Antibody variants against the RCK N-terminal domain of YjbQ

The target was the RCK N-terminal domain of YjbQ, a putative Na(+)/H(+) antiporter from Bacillus subtilis.

Target sequence: KKTITFIGANQMTLPVTLELPEEEYDVRVVHVYQENAEEKLSESVFAVETISDYEHETLESLGIFETDILVVATGNEDMNADIALLAKDKGTERVIASVGSPEHEAALKEQGISIFSIL

Starting antibody Fv, numbered sequentially along each chain: VH: QVQLVQSGAEVKKPGASVKVSCKASGYIIEDHRVNWMRQAPGQGLEWMGWILELFGLTTYADKFQGRVTFTLDTSISTAYMELSRLRSDDTAVYYCARGPADGSEILALDIWGQGTLVTVSS VL: DVVMTQSPLSLPVTLGQPASISCRSSQSLVNRIGITVLHWYLQKPGQSPQLLIYELSNRFSGVPDRFSGSGSGTDFTLKISRVEAEDVGVYYCMQNLRGRYTFGQGTKLEIK

Here is the predicted structure of the unmutated complex.
């Protein structure tokens, strides 16, 4: 069974989790809670884990990088690139990050990180 | 016009491999699952699995696990299905079909390729 | 895996008469957000399958309104109110709950 962790609970990450076979994937979704009404539905339906922040110490202490596949999609491109690079440095085998700028794409590809952009 | 166009018919001997291509036009192929099905002569449809290149994910039906590999070349909008160690009962028409995109309203297989006949005979 | 069982497997029908095809699943096809992931396809002779009905009851673009889908979480029906010659072919139900796909055995519709 492969482990897959999504950082960010949003329209890019949550729908795909409905269509991941439980026999093949252990799915974990983490996010930093925003006090907006729309997030309550996401947490009740998708079993999302709320964490305090996306600081490197926090993510490491929660075992976020101990996953076969990491998808980084917080909605902040600079943060996504930073977390993705850290994950690769920590030995995460497969890292996929949401970035759109040519600078981030080049930097991440150089480190073997897969890129996606959803607008 | 959204369409999927598959490679031509193939004749193979038992023990060989076959690689079927599926070229997409009219949409971004990596944003949708590409599903593969087959249909043996006179039989029903059988699902083989899918690839979702957006997240680099694949799923294979248990029956084909270890014999089938899905790949996708985004530069030419083409998905591939490779089936190895062919047997005579792998003789079938193989189909690709467009599955759901991330966040899609339609969760069905809405666009199908024309099919590729693969004949495995000694 | 979810098992899909269709009946009848062979369905001869007189032109202009209604037709009904049944499909039963071994478990509920309602996903976590309340969508029933049950779809119907028609494979006309010599053609690839084409989508008719998606998510229980929604007609796909271009599908005539004589086709309708209905059902519960495990028992599903495709109805054709008045069969036409172009409706000949094999009908399949299909489920894709949690990303694994299963087809029914197919129902061959023929004109008597």
């Amino acid at each position: 069974k492969k482990t897959i962790t999504f950082i960010g609970a949003n329209q890019m990450t949550l729908p795909v989790t409905l269509e991941l076979p439980e026999e093949e994937y252990d799915v974990r979704v983490v996010h930093v809670y925003q006090e907006n009404a729309e997030e309550k539905l996401s947490e009740s339906v998708f079993a999302v884990e709320t964490i305090s922040d996306y600081e490197h110490e926090t993510l490491e202490s929660l075992g976020i990088f101990e996953t076969d596949i990491l998808v980084v999609a917080t909605g902040n491109e600079d943060m996504n690139a930073d977390i993705a690079l850290l994950a690769k440095d920590k030995g995460t085998e497969r890292v996929i990050a949401s970035v759109g700028s040519p600078e981030h794409e080049a930097a991440l590809k150089e480190q073997g990180i897969s890129i996606f952009s959803i607008l | 016009q959204v369409q999927l166009v598959q490679s031509g018919a193939e004749v193979k001997k038992p023990g060989a491999s076959v690689k079927v291509s599926c070229k997409a036009s009219g949409y971004i192929i990596e944003d949708h699952r590409v599903n593969w099905m087959r249909q043996a002569p006179g039989q029903g449809l059988e699902w083989m699995g899918w690839i979702l290149e957006l997240f680099g994910l694949t799923t294979y039906a248990d029956k084909f696990q270890g014999r089938v590999t899905f790949t996708l070349d985004t530069s030419i909008s083409t998905a591939y299905m490779e089936l190895s160690r062919l047997r005579s009962d792998d003789t079938a028409v193989y189909y690709c079909a467009r599955g759901p995109a991330d966040g899609s309203e339609i969760l069905a297989l809405d666009i199908w390729g024309q099919g590729t006949l693969v004949t495995v005979s000694s | 895996d979810v098992v899909m069982t269709q009946s009848p497997l062979s369905l001869p029908v007189t032109l202009g008469q209604p037709a009904s095809i049944s499909c039963r699943s071994s478990q509920s096809l309602v996903n976590r957000i309340g969508i029933t992931v049950l779809h119907w396809y028609l494979q006309k002779p010599g053609q690839s399958p084409q989508l008719l009905i998606y998510e229980l009851s929604n007609r796909f673009s271009g599908v005539p309104d004589r086709f309708s889908g209905s059902g519960s979480g495990t028992d599903f029906t495709l109805k054709i109110s008045r069969v036409e010659a172009e409706d000949v072919g094999v009908y399949y139900c299909m489920q894709n709950l949690r990303g694994r796909y299963t087809f029914g055995q197919g129902t061959k519709l023929e004109i008597k």

All structures and binding outcomes here were computed, with no measurements behind them.

The first design swapped D to Y at position H:102, in CDR-H3 (H: and L: mark the antibody's heavy and light chains, and target residues have no prefix). Predicted binding was about equivalent to that of the starting antibody, which remained the reference, or best design so far. Aspartate had rested against M12, while tyrosine also reached T13, V16 and F116 and hydrogen-bonded to the M12 backbone. Losses elsewhere, including H:F55's contact with F116, may have offset this.

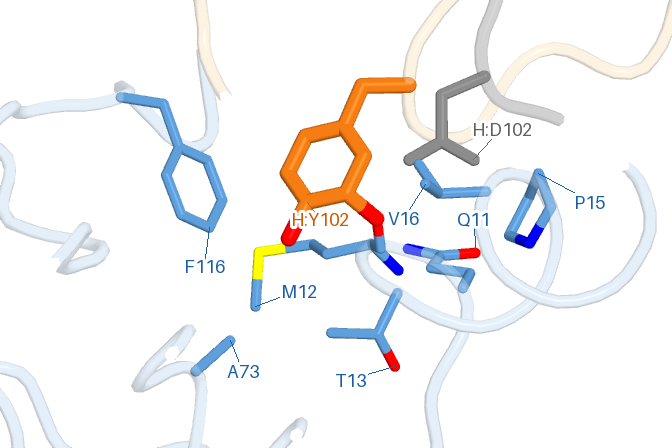
D to Y at position H:102 near M12, V16 and F116, with the old side chain gray, the new one orange and target residues blue. In every panel, a dashed line is a polar contact in that particular model; the discussion ignores those that don't recur across predictions.

With I to L at position L:33, in CDR-L1, the complex was expected to be about as stable as before. Both isomers lay against L18, with leucine touching S44 in place of F46, so the exact branching seemed unimportant. The swap was not kept.

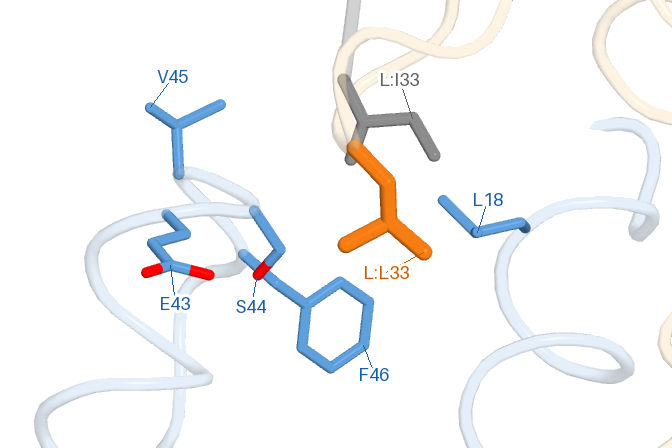
I to L at position L:33, beside target L18, S44 and F46.

Next came G to Q at position H:56 in CDR-H2, with R to I at both L:32 in CDR-L1 and L:100 in CDR-L3. Predicted binding went up, and this became the reference. Glutamine hydrogen-bonded to S114 and made a backbone hydrogen bond with R94. L:I32 kept L18 and traded a bond to T17's backbone for contact with F46, while L:I100 kept P21 but lost a salt bridge to E24. Either the new bonds or the added nonpolar contact could have helped.

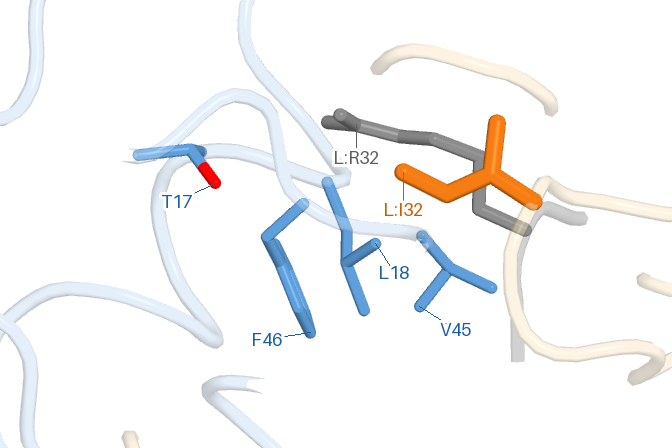
R to I at position L:32, near target T17, L18 and F46.

A design combining D to E at position H:31 in CDR-H1, D to L at H:102 and R to G at L:98 in CDR-L3 came out about even in predicted affinity and was set aside. Leucine exchanged M12 for V16 and F116, suitably hydrophobic partners. However, glycine gave up contact with E22, glutamate only grazed the target, and H:L54 shifted from F116 to I96.

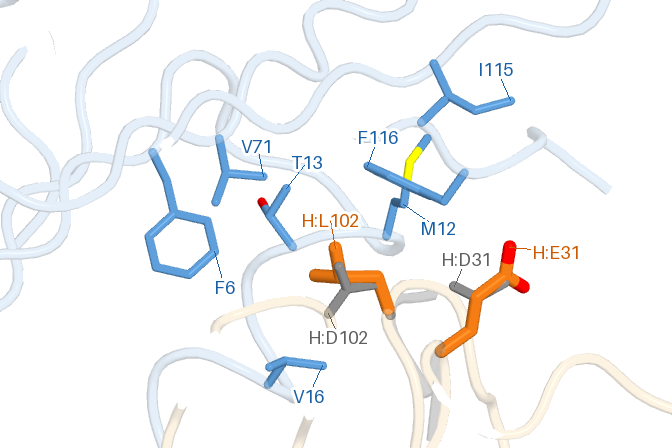
D to L at H:102 and D to E at H:31 near target V16, I115 and F116, with the old binder overlaid on the new pose.

D to L at position H:102 and R to G at L:98 were then joined by Q to G at H:56 and L to I at H:57, in CDR-H2. The modelled interaction gained a great deal of strength, making this the reference. H:L102 again met V16 and F116. Glycine lost glutamine's hydrogen bonds, but H:L54 made a backbone bond with R94. H:I57 kept Y25 and released I4, which H:F55 picked up. Since the first two swaps had just appeared in a tie, the CDR-H2 changes probably mattered, alone or in concert with them.

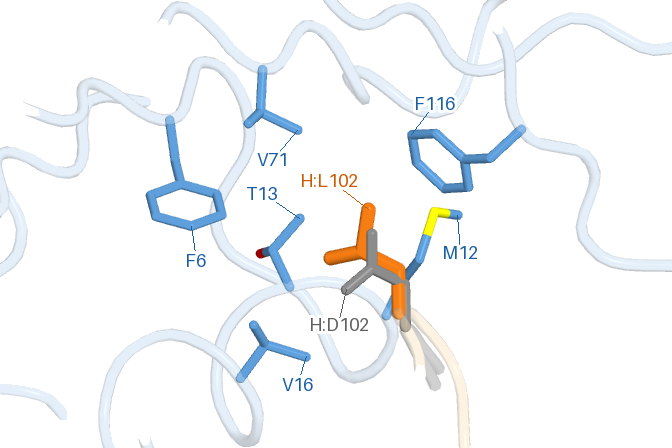
D to L at H:102 near target M12, V16 and F116, with the old binder overlaid on the new pose.

After three CDR-H2 swaps, F to D at position H:55, I to R at H:57 and T to R at H:59, the interface was predicted to be far less stable, and the reference stood. Phenylalanine had nestled among I4, F6, I69, V71 and I96, with isoleucine on Y25 and threonine on E24. No reliable pose emerged, but putting charges against so much nonpolar surface was a likely cause.

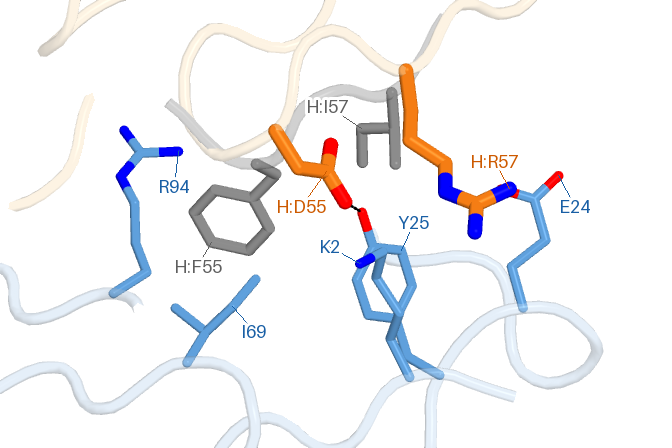
F to D at H:55 and I to R at H:57 near target Y25, I69 and R94, with the old binder overlaid on the new pose.

The next design carried T to S at position H:58, I to L at L:33, V to Q at L:37 and G to R at L:98. It was computed to be roughly equivalent and was not adopted. Serine preserved CDR-H2's backbone hydrogen bond with Y25, and leucine added L14 to P15 and L18. L:Q37 bonded to E19, and L:R98 formed a salt bridge with E22. These extra contacts did not explain the tie.

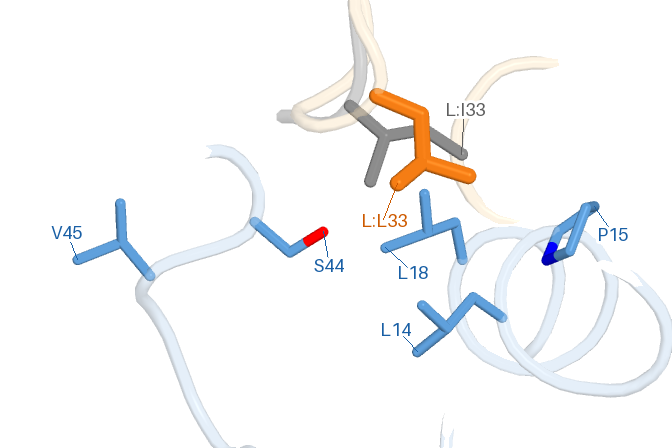
I to L at position L:33, among target L14, P15 and L18.

Given D to Y at position H:31, I to R at L:32 and G to R at L:98, the complex was expected to stay about as stable, so the reference held. Tyrosine settled on F116, L:R32 added V45, F46 and a salt bridge to E22, and L:R98 also touched E22. The cost of stripping water from two arginines may have cancelled the gains.

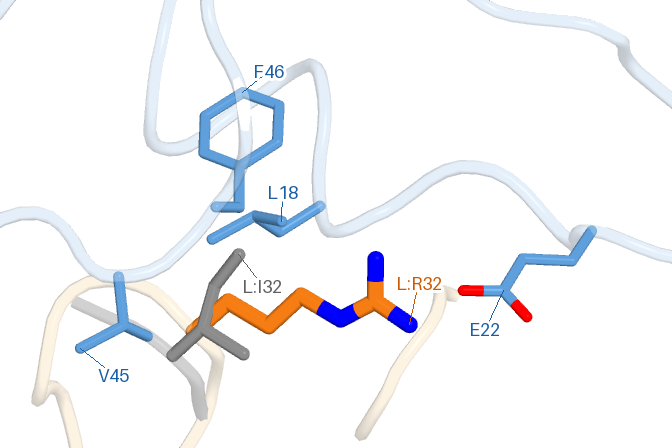
I to R at position L:32, with target L18, E22, V45 and F46.

With R to Y at position H:33 in CDR-H1, G to S at H:103 in CDR-H3 and I to N at L:35 in CDR-L1, predicted binding stayed put, as did the reference. Tyrosine lost arginine's hydrogen bond to the E19 backbone, though L:G99 gained a bond to E19, perhaps compensating. Serine kept glycine's backbone bond with M12, and neither residue at L:35 steadily met the target.

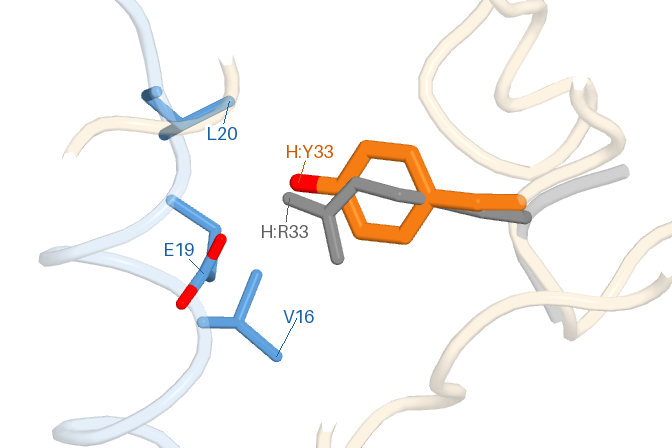
R to Y at position H:33, near target V16, E19 and L20.

The design with D to I at position H:31, T to V at H:59 and N to Y at L:96, in CDR-L3, came out far behind in predicted affinity and was dropped. Isoleucine only brushed F116, and tyrosine gained a hydrogen bond to E19. Valine, which has a methyl in place of threonine's hydroxyl, moved from E24 to P21, and neighbouring H:T58 lost its bond with Y25. Disturbing this stretch of CDR-H2 may have been costly, though no swap was isolated.

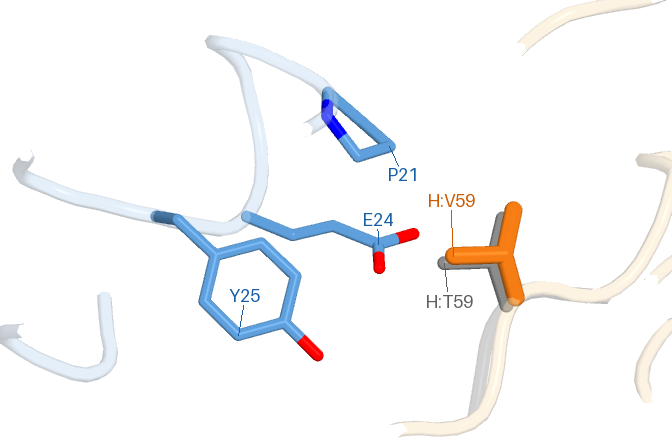
T to V at position H:59, beside target P21, E24 and Y25.

With I to W at position H:57, L to W at H:102 and N to D at L:96, the modelled interaction lost much of its strength against the reference, which was retained. The antibody could not be placed with confidence. Tryptophan may have been too bulky where isoleucine had met Y25 or leucine had met V16 and F116, and aspartate may have repelled E19.

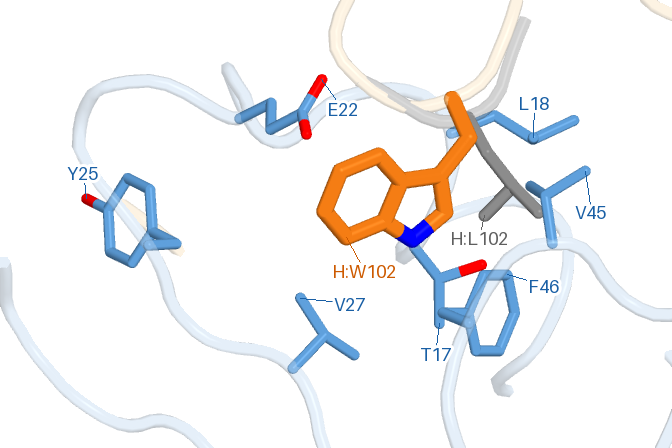
L to W at H:102 with target L18, Y25 and F46, the old binder overlaid on the new pose.

After R to K at position H:33, L to I at H:102, and G to F at both H:103 and L:99, the interface was predicted to be much less stable, and the design was discarded. Its pose was too uncertain to interpret. H:G103 had bonded to the M12 backbone and L:G99 had skimmed L18, E19 and P21, so there was possibly no room for large rings.

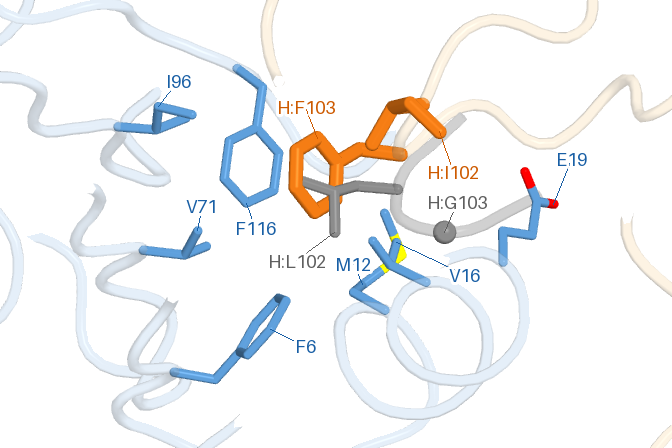
G to F at H:103 and L to I at H:102, with target M12, V16 and F116.

Another design altered CDR-H2 with W to E at position H:50, L to N at H:54, I to L at H:57 and T to K at H:59. Computed binding was far worse, leaving the reference in place. There was no trustworthy pose, but polar residues had replaced tryptophan on P21 and leucine on I96 and F116, and threonine was gone from beside E24. Leucine at H:57 had allowed a pose in earlier designs, so it was unlikely to be the whole cause.

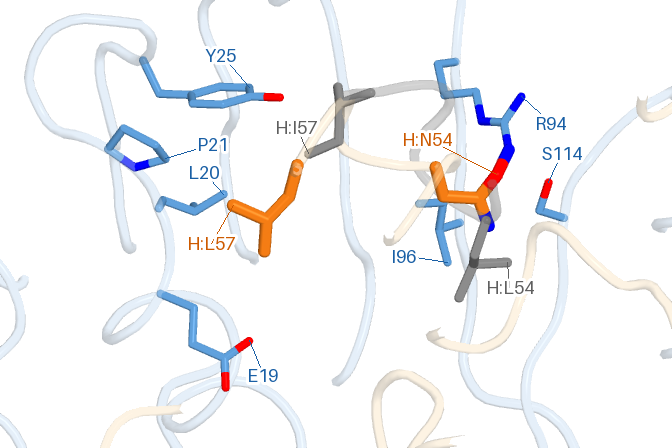
L to N at H:54 and I to L at H:57, with target Y25, R94 and I96.

With L to F at position H:52 alone, also in CDR-H2, the complex was expected to be about as stable as the reference. Leucine had made no lasting contact and phenylalanine merely grazed V16, suggesting spare room with little to gain. Leucine stayed.

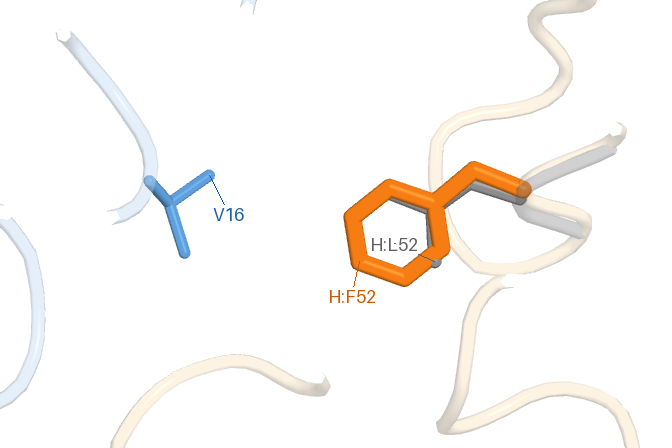
L to F at position H:52, near target V16.

With D to E at position H:31 and I to R at both L:32 and L:100, predicted binding went up slightly, giving a new reference. Glutamate hardly touched the target. L:R32 kept L18 and added a salt bridge to E22, while L:R100 traded P21 for bridges to E23 and E24. Charge pairing may have helped, but probably only modestly, since an earlier design had improved while losing both arginines.

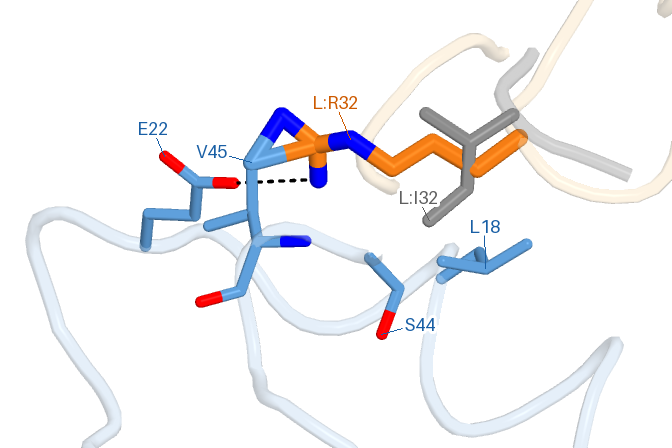
I to R at position L:32, near target L18, E22 and V45.

R to V at position L:100 came out about even in predicted affinity and was not carried forward. Valine gave up both salt bridges and rested on P21, as did H:W50. Nonpolar contact could apparently stand in for charge pairing here, perhaps because water weakens surface salt bridges.

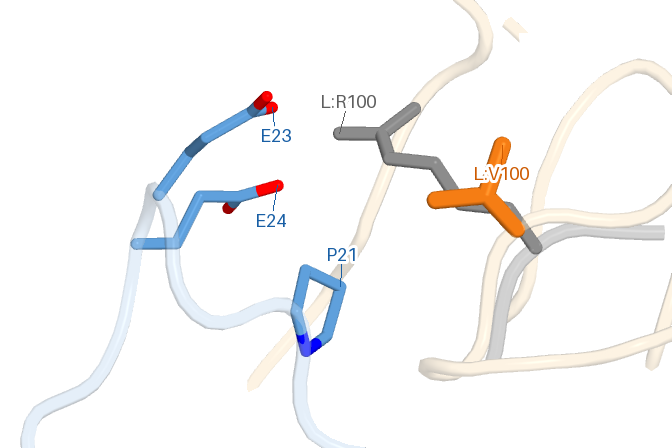
R to V at position L:100, beside target P21, E23 and E24.

With E to Y at position H:31, the modelled interaction gained a little strength, and the swap was kept. Where glutamate had only skirted I115 and F116, tyrosine lay against F116 and hydrogen-bonded to the S117 backbone. A ring with a polar tip seemed to suit this spot, although other contacts shifted too, and tyrosine here had earlier been part of a tie.

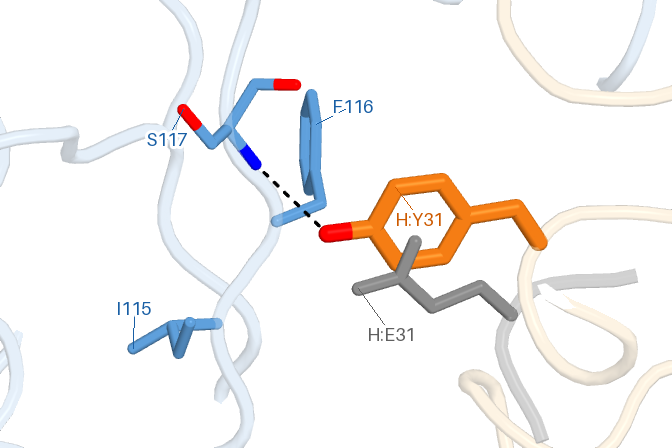
E to Y at position H:31, beside target I115, F116 and S117.

That design was the best overall, with a confidently modelled interface and far better predicted binding than the start. Its net swaps were D to Y at position H:31, L to I at H:57, D to L at H:102 and R to G at L:98.

Final sequence: VH: QVQLVQSGAEVKKPGASVKVSCKASGYIIEYHRVNWMRQAPGQGLEWMGWILELFGITTYADKFQGRVTFTLDTSISTAYMELSRLRSDDTAVYYCARGPALGSEILALDIWGQGTLVTVSS VL: DVVMTQSPLSLPVTLGQPASISCRSSQSLVNRIGITVLHWYLQKPGQSPQLLIYELSNRFSGVPDRFSGSGSGTDFTLKISRVEAEDVGVYYCMQNLGGRYTFGQGTKLEIK

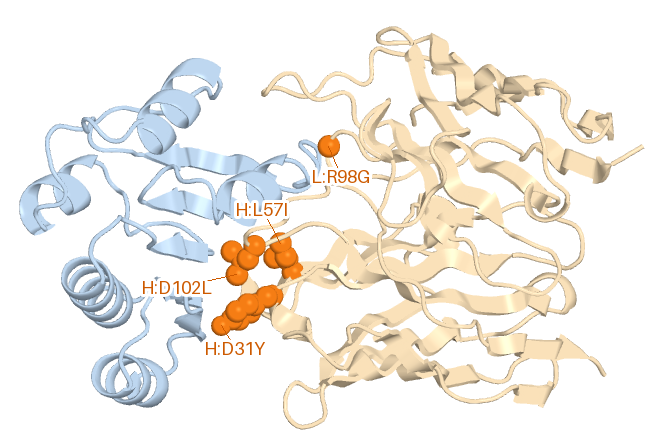
The whole final complex, with the target pale blue, the binder pale orange and side chains that differ from the start as orange spheres.

The predictions favored hydrophobic cover for the target's F6, V16, V71, I96 and F116, supplied by H:L54, H:F55 and H:L102, with a small benefit from H:Y31. Alongside these, the best design had glycine at H:56, isoleucine at H:57 against Y25, and threonine at H:59 bonded to E24. Backbone hydrogen bonds tied H:58 to Y25 and H:103 to M12, and both survived a change to serine.

Around that core, the predictions were more permissive. H:R33, L:N96 and L:Y101 gave E19 polar partners, and L:33 accepted isoleucine or leucine against L18. Arginine suited L:32 and L:100, near the acidic run from E22 to E24, but aliphatic residues did nearly or equally well.

The largest predicted losses all came from combined swaps, so the cautions are tentative. They argued against charged or polar replacements for CDR-H2's hydrophobic residues, against giving up H:T59 or L:N96, and against large rings at H:57, H:103 or L:99. At H:102, tyrosine was tolerated, whereas tryptophan appeared only in a design predicted to bind far worse.